The starting design is a 91-residue helical minibinder against a DUF371 domain-containing protein from Euryarchaeota.

Target: MIIIKAYGDPNIRATHKTTIEITKDDHLTERGDCILGIRADRGLKDIKNFLDSHKGKKLIVEFTVDDLSDRVTGYLDPRLSFLDERDIVIRKSSYICKRTLMINADKSAAEIDRSIVRKLREEKELIVRINSV

Starting binder: GIEEQEKIISELAEFREELLAANFKNKKIMKKVVKDYKKAFPKAGFDEELFNSFFSSLKSADTGSEISSAFDNVIEKMMEIIKEKAKKAAQ

Predicted structure:
């Protein structure tokens, strides 16, 4: 299991219809509508060894803020490279790039529990837990 | 055709890597985007409005993540268009 710590930001909107993103970036504007967390302590490349050992399986990603959590399930396609150093992107589509954690996900940023999103706008800590199914 | 559409997707993916490696606030880069892609989109069969949306997103981006998202959005839309075109051809 992988645990990533990130933080909310008043500019989090979480309205993007096809992706969810966690980033090491230290600031966010309202245009970053896929972002759930900034100042992540790990990027995709930092967890590559774990991901490579689970390729071909489904992943569950759990987003936790205070006592609230939400889950997203997707496919860890064998073609994923996990080479990006800063960003982690969950995609409902089948698009694969260096930032992609998993594809064919069952939720986008727009589908994350709005109570979680409201707390993230208060700059609360976000805990991201990644495990294989 | 689909082959030219897939080629432009590949070129965009490579260009994104070059842009992120450079200072993305360079105004000369935005002029290059218009020069290289404004006519390439409709020539490959993509709506000119798709280019306008992509360019607008790039022009307003303030972070590396926002730059990357602009490319992601246009590429995902192109992939959907290609998928729908292939689906109709099979009917």

Helix 4 of the binder makes most of the contacts. Its Glu66 meets target Thr29 and Arg31, Asp72 pairs with Arg91 and Arg99, and Glu76 reaches Thr18, Arg91 and Ser93, while Ile75 and Met79 rest against Tyr95. The preceding loop touches the target around His27 and Thr29, and Glu17 on helix 1 pairs with target Lys98.

All structures and effects here come from computational prediction, not measurement. Each variant is compared with the template, the best design so far.

## Variant 1: D62L/S68A

Predicted binding after D62L/S68A is reduced. Leucine cannot keep the salt bridge from the binder's loop residue Asp62 to target Arg31, and it only grazes Thr29. Glu66 loses its Arg31 bridge too. Ala68 still sits against target Arg99, so the loop change is the likelier cause, though neither is tested alone.

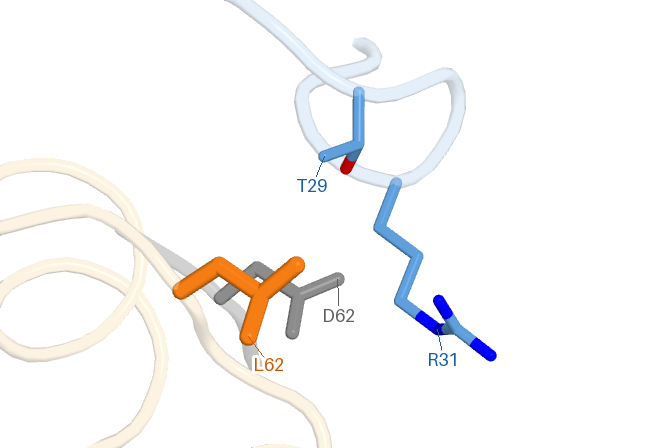
D62L near target Thr29 and Arg31, with the old side chain gray, the new one orange and target residues blue. Here and below, any dashes link polar atoms that lie close in one sampled model; only those that persist from model to model count as bonds in the text.

## Variant 2: E66Q

Taken on its own, E66Q appears to disfavor binding strongly in the model, which no longer places the binder with confidence. Glutamine is about the size of Glu66 but neutral, suggesting that the contacts with target Thr29 and Arg31 depend on a carboxylate.

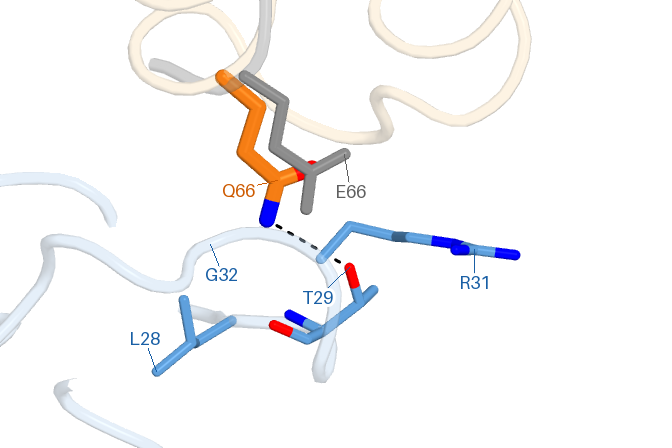
E66Q beside target Thr29, Arg31 and Gly32.

## Variant 3: E66H/S68W

E66H/S68W appears highly detrimental to predicted binding, and no reliable pose emerges. Histidine removes the same carboxylate, while tryptophan adds bulk where Ser68 meets target Arg99. The change at 66 could be enough, so this says little about tryptophan.

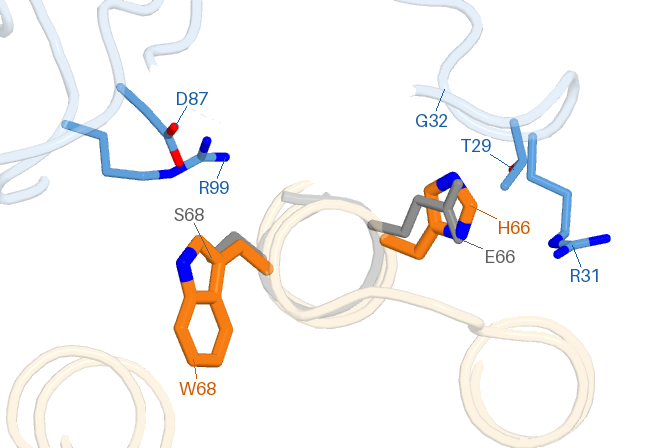
E66H/S68W laid onto the earlier pose, with target Thr29, Arg31 and Arg99.

## Variant 4: S60G/S65A

With S60G/S65A, predicted binding improves over the template. Gly60, on helix 3, gives up a backbone hydrogen bond to target Arg31. Ala65 loses serine's bond to target Glu21, but its backbone now bonds to Asp25.

Nearby, binder Asp62, Thr63 and Ser69 gain hydrogen bonds to His27, Asp25 and Glu21 respectively, while Asp62 and Glu66 lose their Arg31 salt bridges. The smaller residues may let this region settle differently. Both changes enter the template.

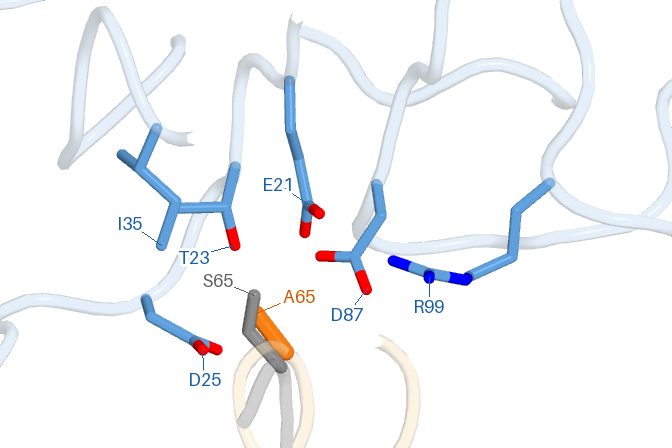
S65A among target Glu21, Thr23 and Asp25.

## Variant 5: E66S/S69D

Introducing E66S/S69D sharply lowers predicted affinity. Binder Glu66 bonds to both the side chain and the backbone of target Thr29, and serine, probably too short, keeps no stable contact. Asp69 gains a salt bridge to target Arg99 but puts a negative charge beside Glu21, where serine made a hydrogen bond. Either change could hurt.

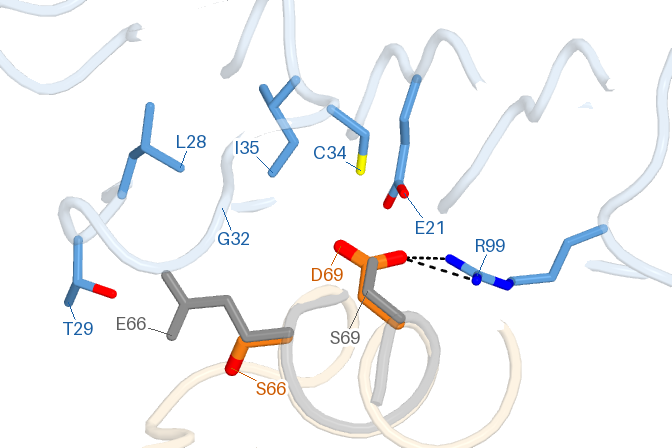
E66S/S69D with target Glu21, Thr29 and Arg99.

## Variant 6: G60V/E76T

Computed binding after G60V/E76T is greatly reduced, and the pose becomes uncertain. Threonine has neither the reach nor the charge that Glu76 uses to engage target Thr18, Ser93 and Arg91. Valine also replaces a glycine that only brushes Arg31, and its share of the loss is unknown.

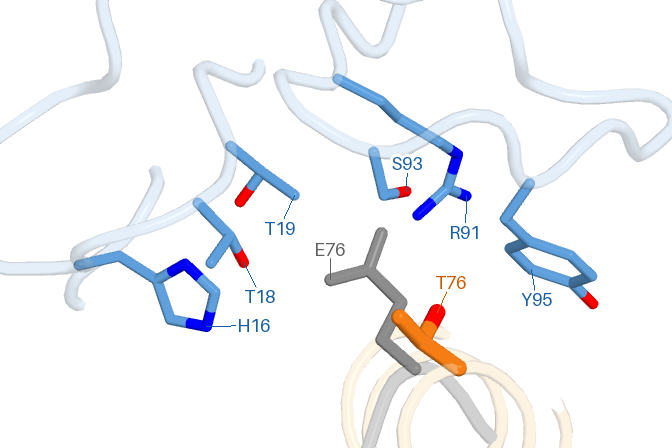
E76T facing target Thr18, Arg91, Ser93 and Tyr95.

## Variant 7: D62H/A65N

Taken together, D62H/A65N appears to disfavor binding in the prediction. His62 loses aspartate's contacts with target His27 and Thr29. Asn65 bonds to target Glu21, but Ser69 stops doing so, and the bonds from binder positions 63 and 65 to Asp25 disappear. One new hydrogen bond seems a poor trade for that network.

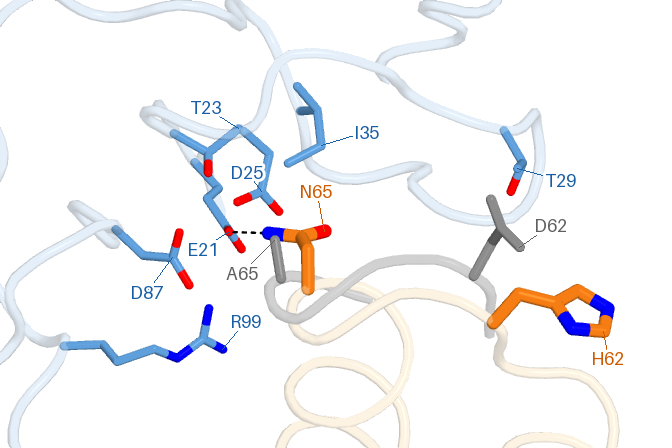
D62H/A65N near target Glu21, Asp25 and Thr29.

## Variant 8: E76R

E76R appears severely detrimental to modelled binding, leaving no dependable pose. It puts a positive charge where glutamate pairs with target Arg91 and accepts hydrogen bonds from Thr18 and Ser93. As a single change, it shows how much depends on position 76.

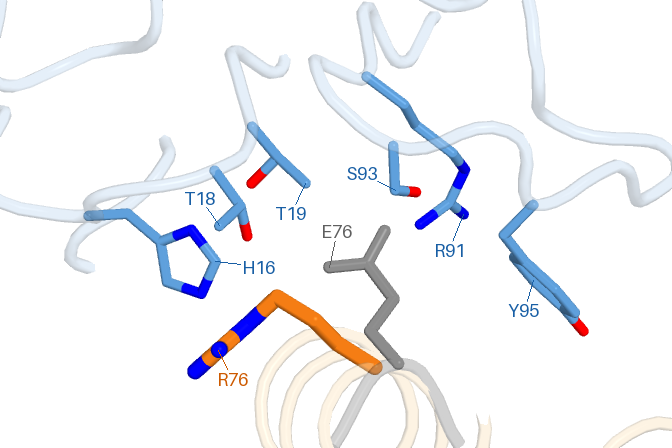
E76R with target Thr18, Arg91 and Ser93.

## Variant 9: S10E/S69Q

With S10E/S69Q, computed binding improves on the template. Gln69 trades serine's bond to target Glu21 for bonds to Asp33 and the Arg31 backbone, and it lies against Cys34. Binder Ala65 also picks up contact with Thr23.

A longer, neutral amide seems well suited to reaching this target loop. Position 10 on helix 1 makes no lasting contact before or after, so Gln69 is the likelier contributor, though it is not isolated. Both changes are kept.

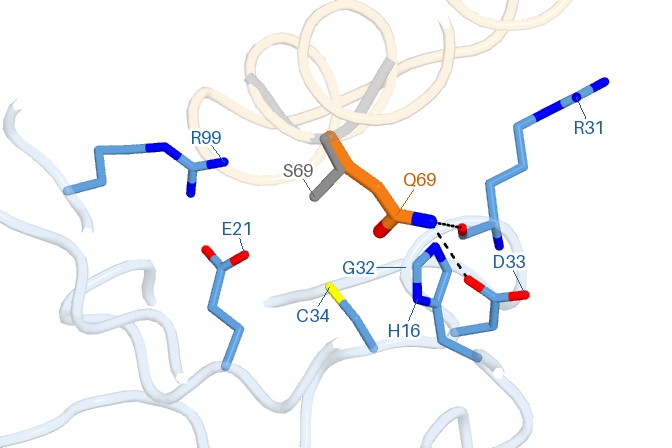
S69Q with target Glu21, Arg31, Asp33 and Cys34.

## Variant 10: E17Q/S68G

Introducing E17Q/S68G lowers expected affinity by a large margin. Gln17 stays against target Lys98 but cannot form a salt bridge. Gly68 swaps side-chain contact with target Arg99 for a backbone hydrogen bond, and glycine may also loosen helix 4.

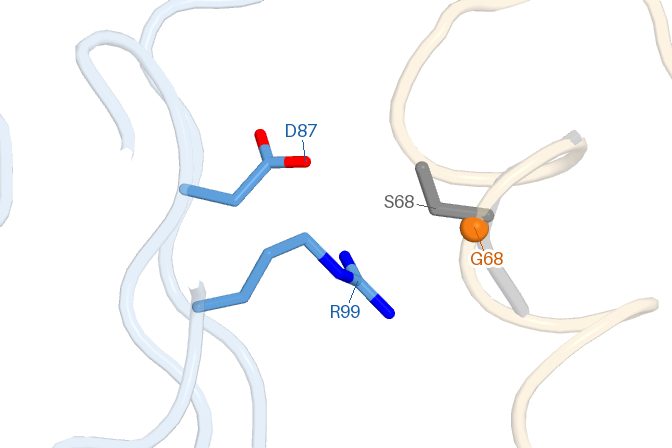
S68G beside target Asp87 and Arg99.

## Variant 11: E17Q

Predicted binding after E17Q is reduced. The salt bridge goes, glutamine hardly reaches target Lys98, and binder Asp62 loses its bond to His27. The charge at 17 therefore seems useful. The drop is smaller than in the previous variant, suggesting that S68G adds a cost there.

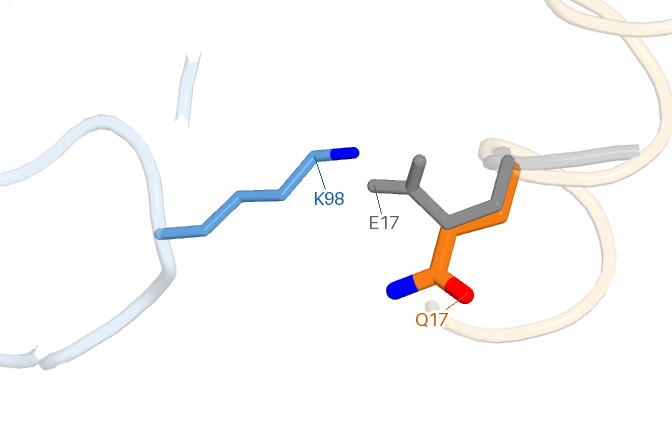
E17Q next to target Lys98.

## Variant 12: E17Y/T63K

As a pair, E17Y/T63K appears to disfavor modelled binding heavily. Tyr17 touches target Lys98 without pairing with its charge. Lys63 loses threonine's bond to Asp25 and contact with His27, and binder Gln69 lets go of the Arg31 backbone. Although lysine might seem a natural partner for Asp25, it finds no stable contact.

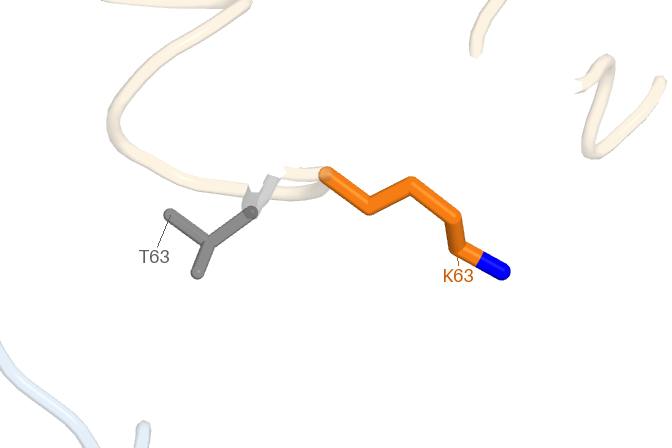
T63K with the old binder laid onto the new pose, and no target residue close enough to draw.

## Variant 13: M79L

M79L appears inconsequential for predicted binding. Leucine lies against target Tyr95 as methionine does, so either hydrophobic side chain seems able to cover the ring. The template keeps Met79.

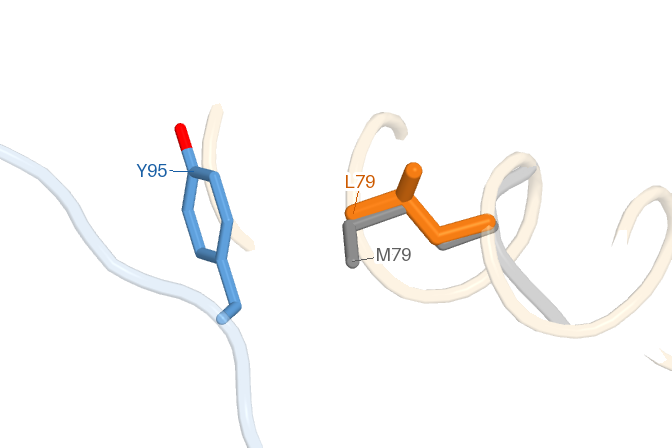
M79L against target Tyr95.

## Variant 14: I75L/E76R

With I75L/E76R, predicted binding deteriorates steeply, and the model cannot settle on a pose. E76R already does this alone, presumably by setting arginine against target Arg91. Whether Leu75 could replace isoleucine on Tyr95 remains open.

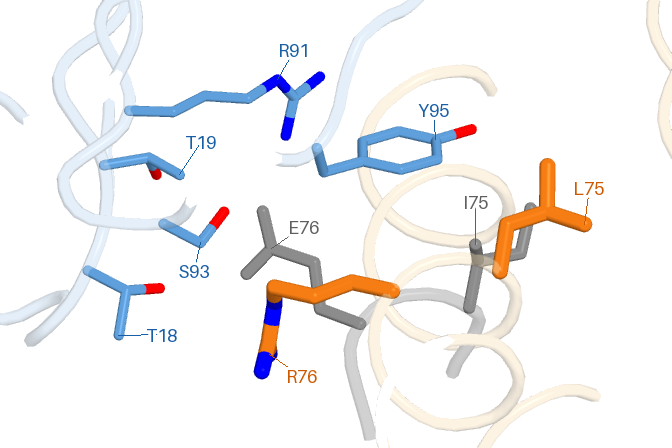
I75L/E76R near target Thr18, Arg91 and Tyr95.

## Variant 15: S57N

Introducing S57N raises predicted affinity. Ser57 on helix 3 scarcely contacts target Arg31, whereas asparagine forms a hydrogen bond with it. The longer side chain, with an amide oxygen that suits arginine's donors, plausibly closes the gap. Asn57 joins the template.

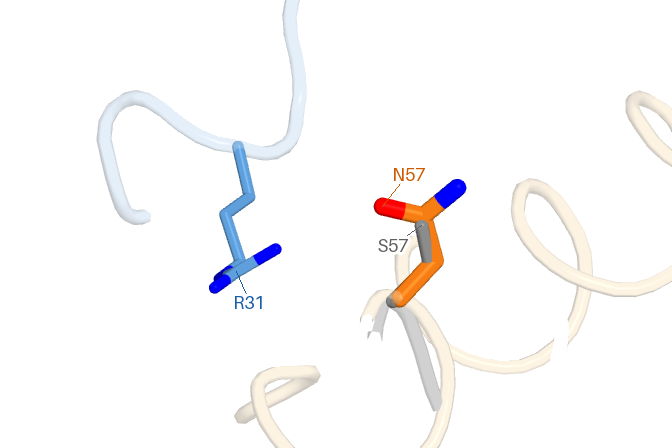
S57N beside target Arg31.

## Variant 16: F24K/M79L

Computed binding after F24K/M79L is reduced. Leu79 again rests on target Tyr95, and that change was neutral earlier, which points to F24K. Neither residue at binder loop position 24 holds a target contact, so the contacts do not explain the loss. Phenylalanine may support the binder's own fold.

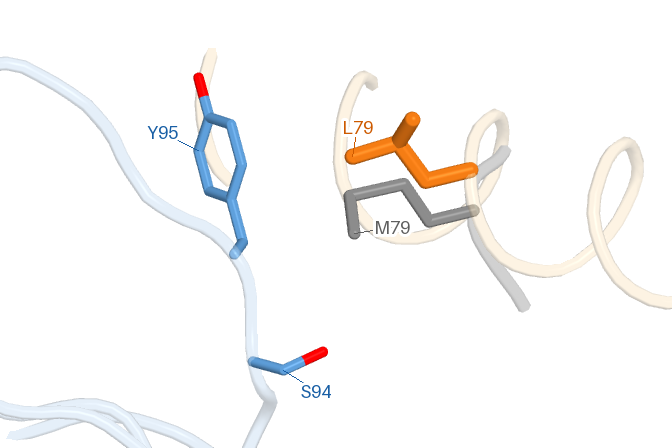
M79L with target Ser94 and Tyr95.

## The resulting design

The best design is variant 15, carrying S10E/S57N/S60G/S65A/S69Q. It is predicted to bind far better than the start, with a confidently modelled interface.

Final binder: GIEEQEKIIEELAEFREELLAANFKNKKIMKKVVKDYKKAFPKAGFDEELFNSFFSNLKGADTGAEISQAFDNVIEKMMEIIKEKAKKAAQ

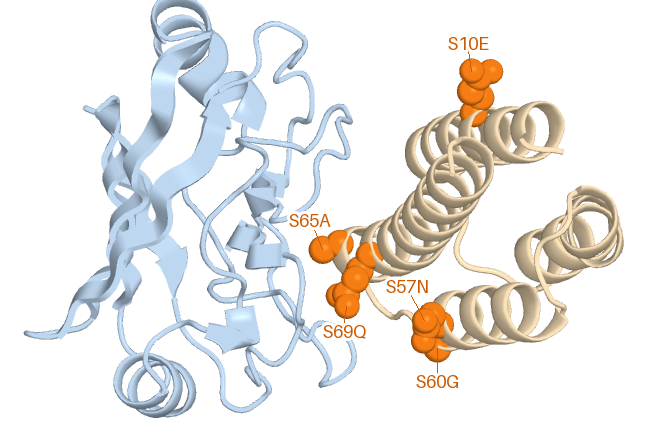
The whole final complex, with the target pale blue, the binder pale orange and side chains that differ from the start as orange spheres.

## What this target wants

The predictions favor an acidic helix 4, anchored by Glu66 at target Thr29 and Glu76 at Thr18, Arg91 and Ser93. Binder Glu17 adds a useful salt bridge to Lys98. Asp72 bridges Arg91 and Arg99, and Asn73 bonds to His16, though neither is varied here.

Around those anchors, the favored designs have neutral amides at 57 and 69 to reach the target loop from Arg31 to Cys34. They have small residues at 60 and 65, and keep Asp62 and Thr63 against His27 and Asp25. Target Tyr95 is covered by hydrophobic Ile75 and either methionine or leucine at 79.

The predictions argue most clearly against removing the charge at binder position 17 or 66, or reversing it at 76. On weaker evidence from paired changes, they also disfavor larger residues at 62 and 63, glycine at 68, an acid at 69 beside target Glu21, and lysine in place of Phe24.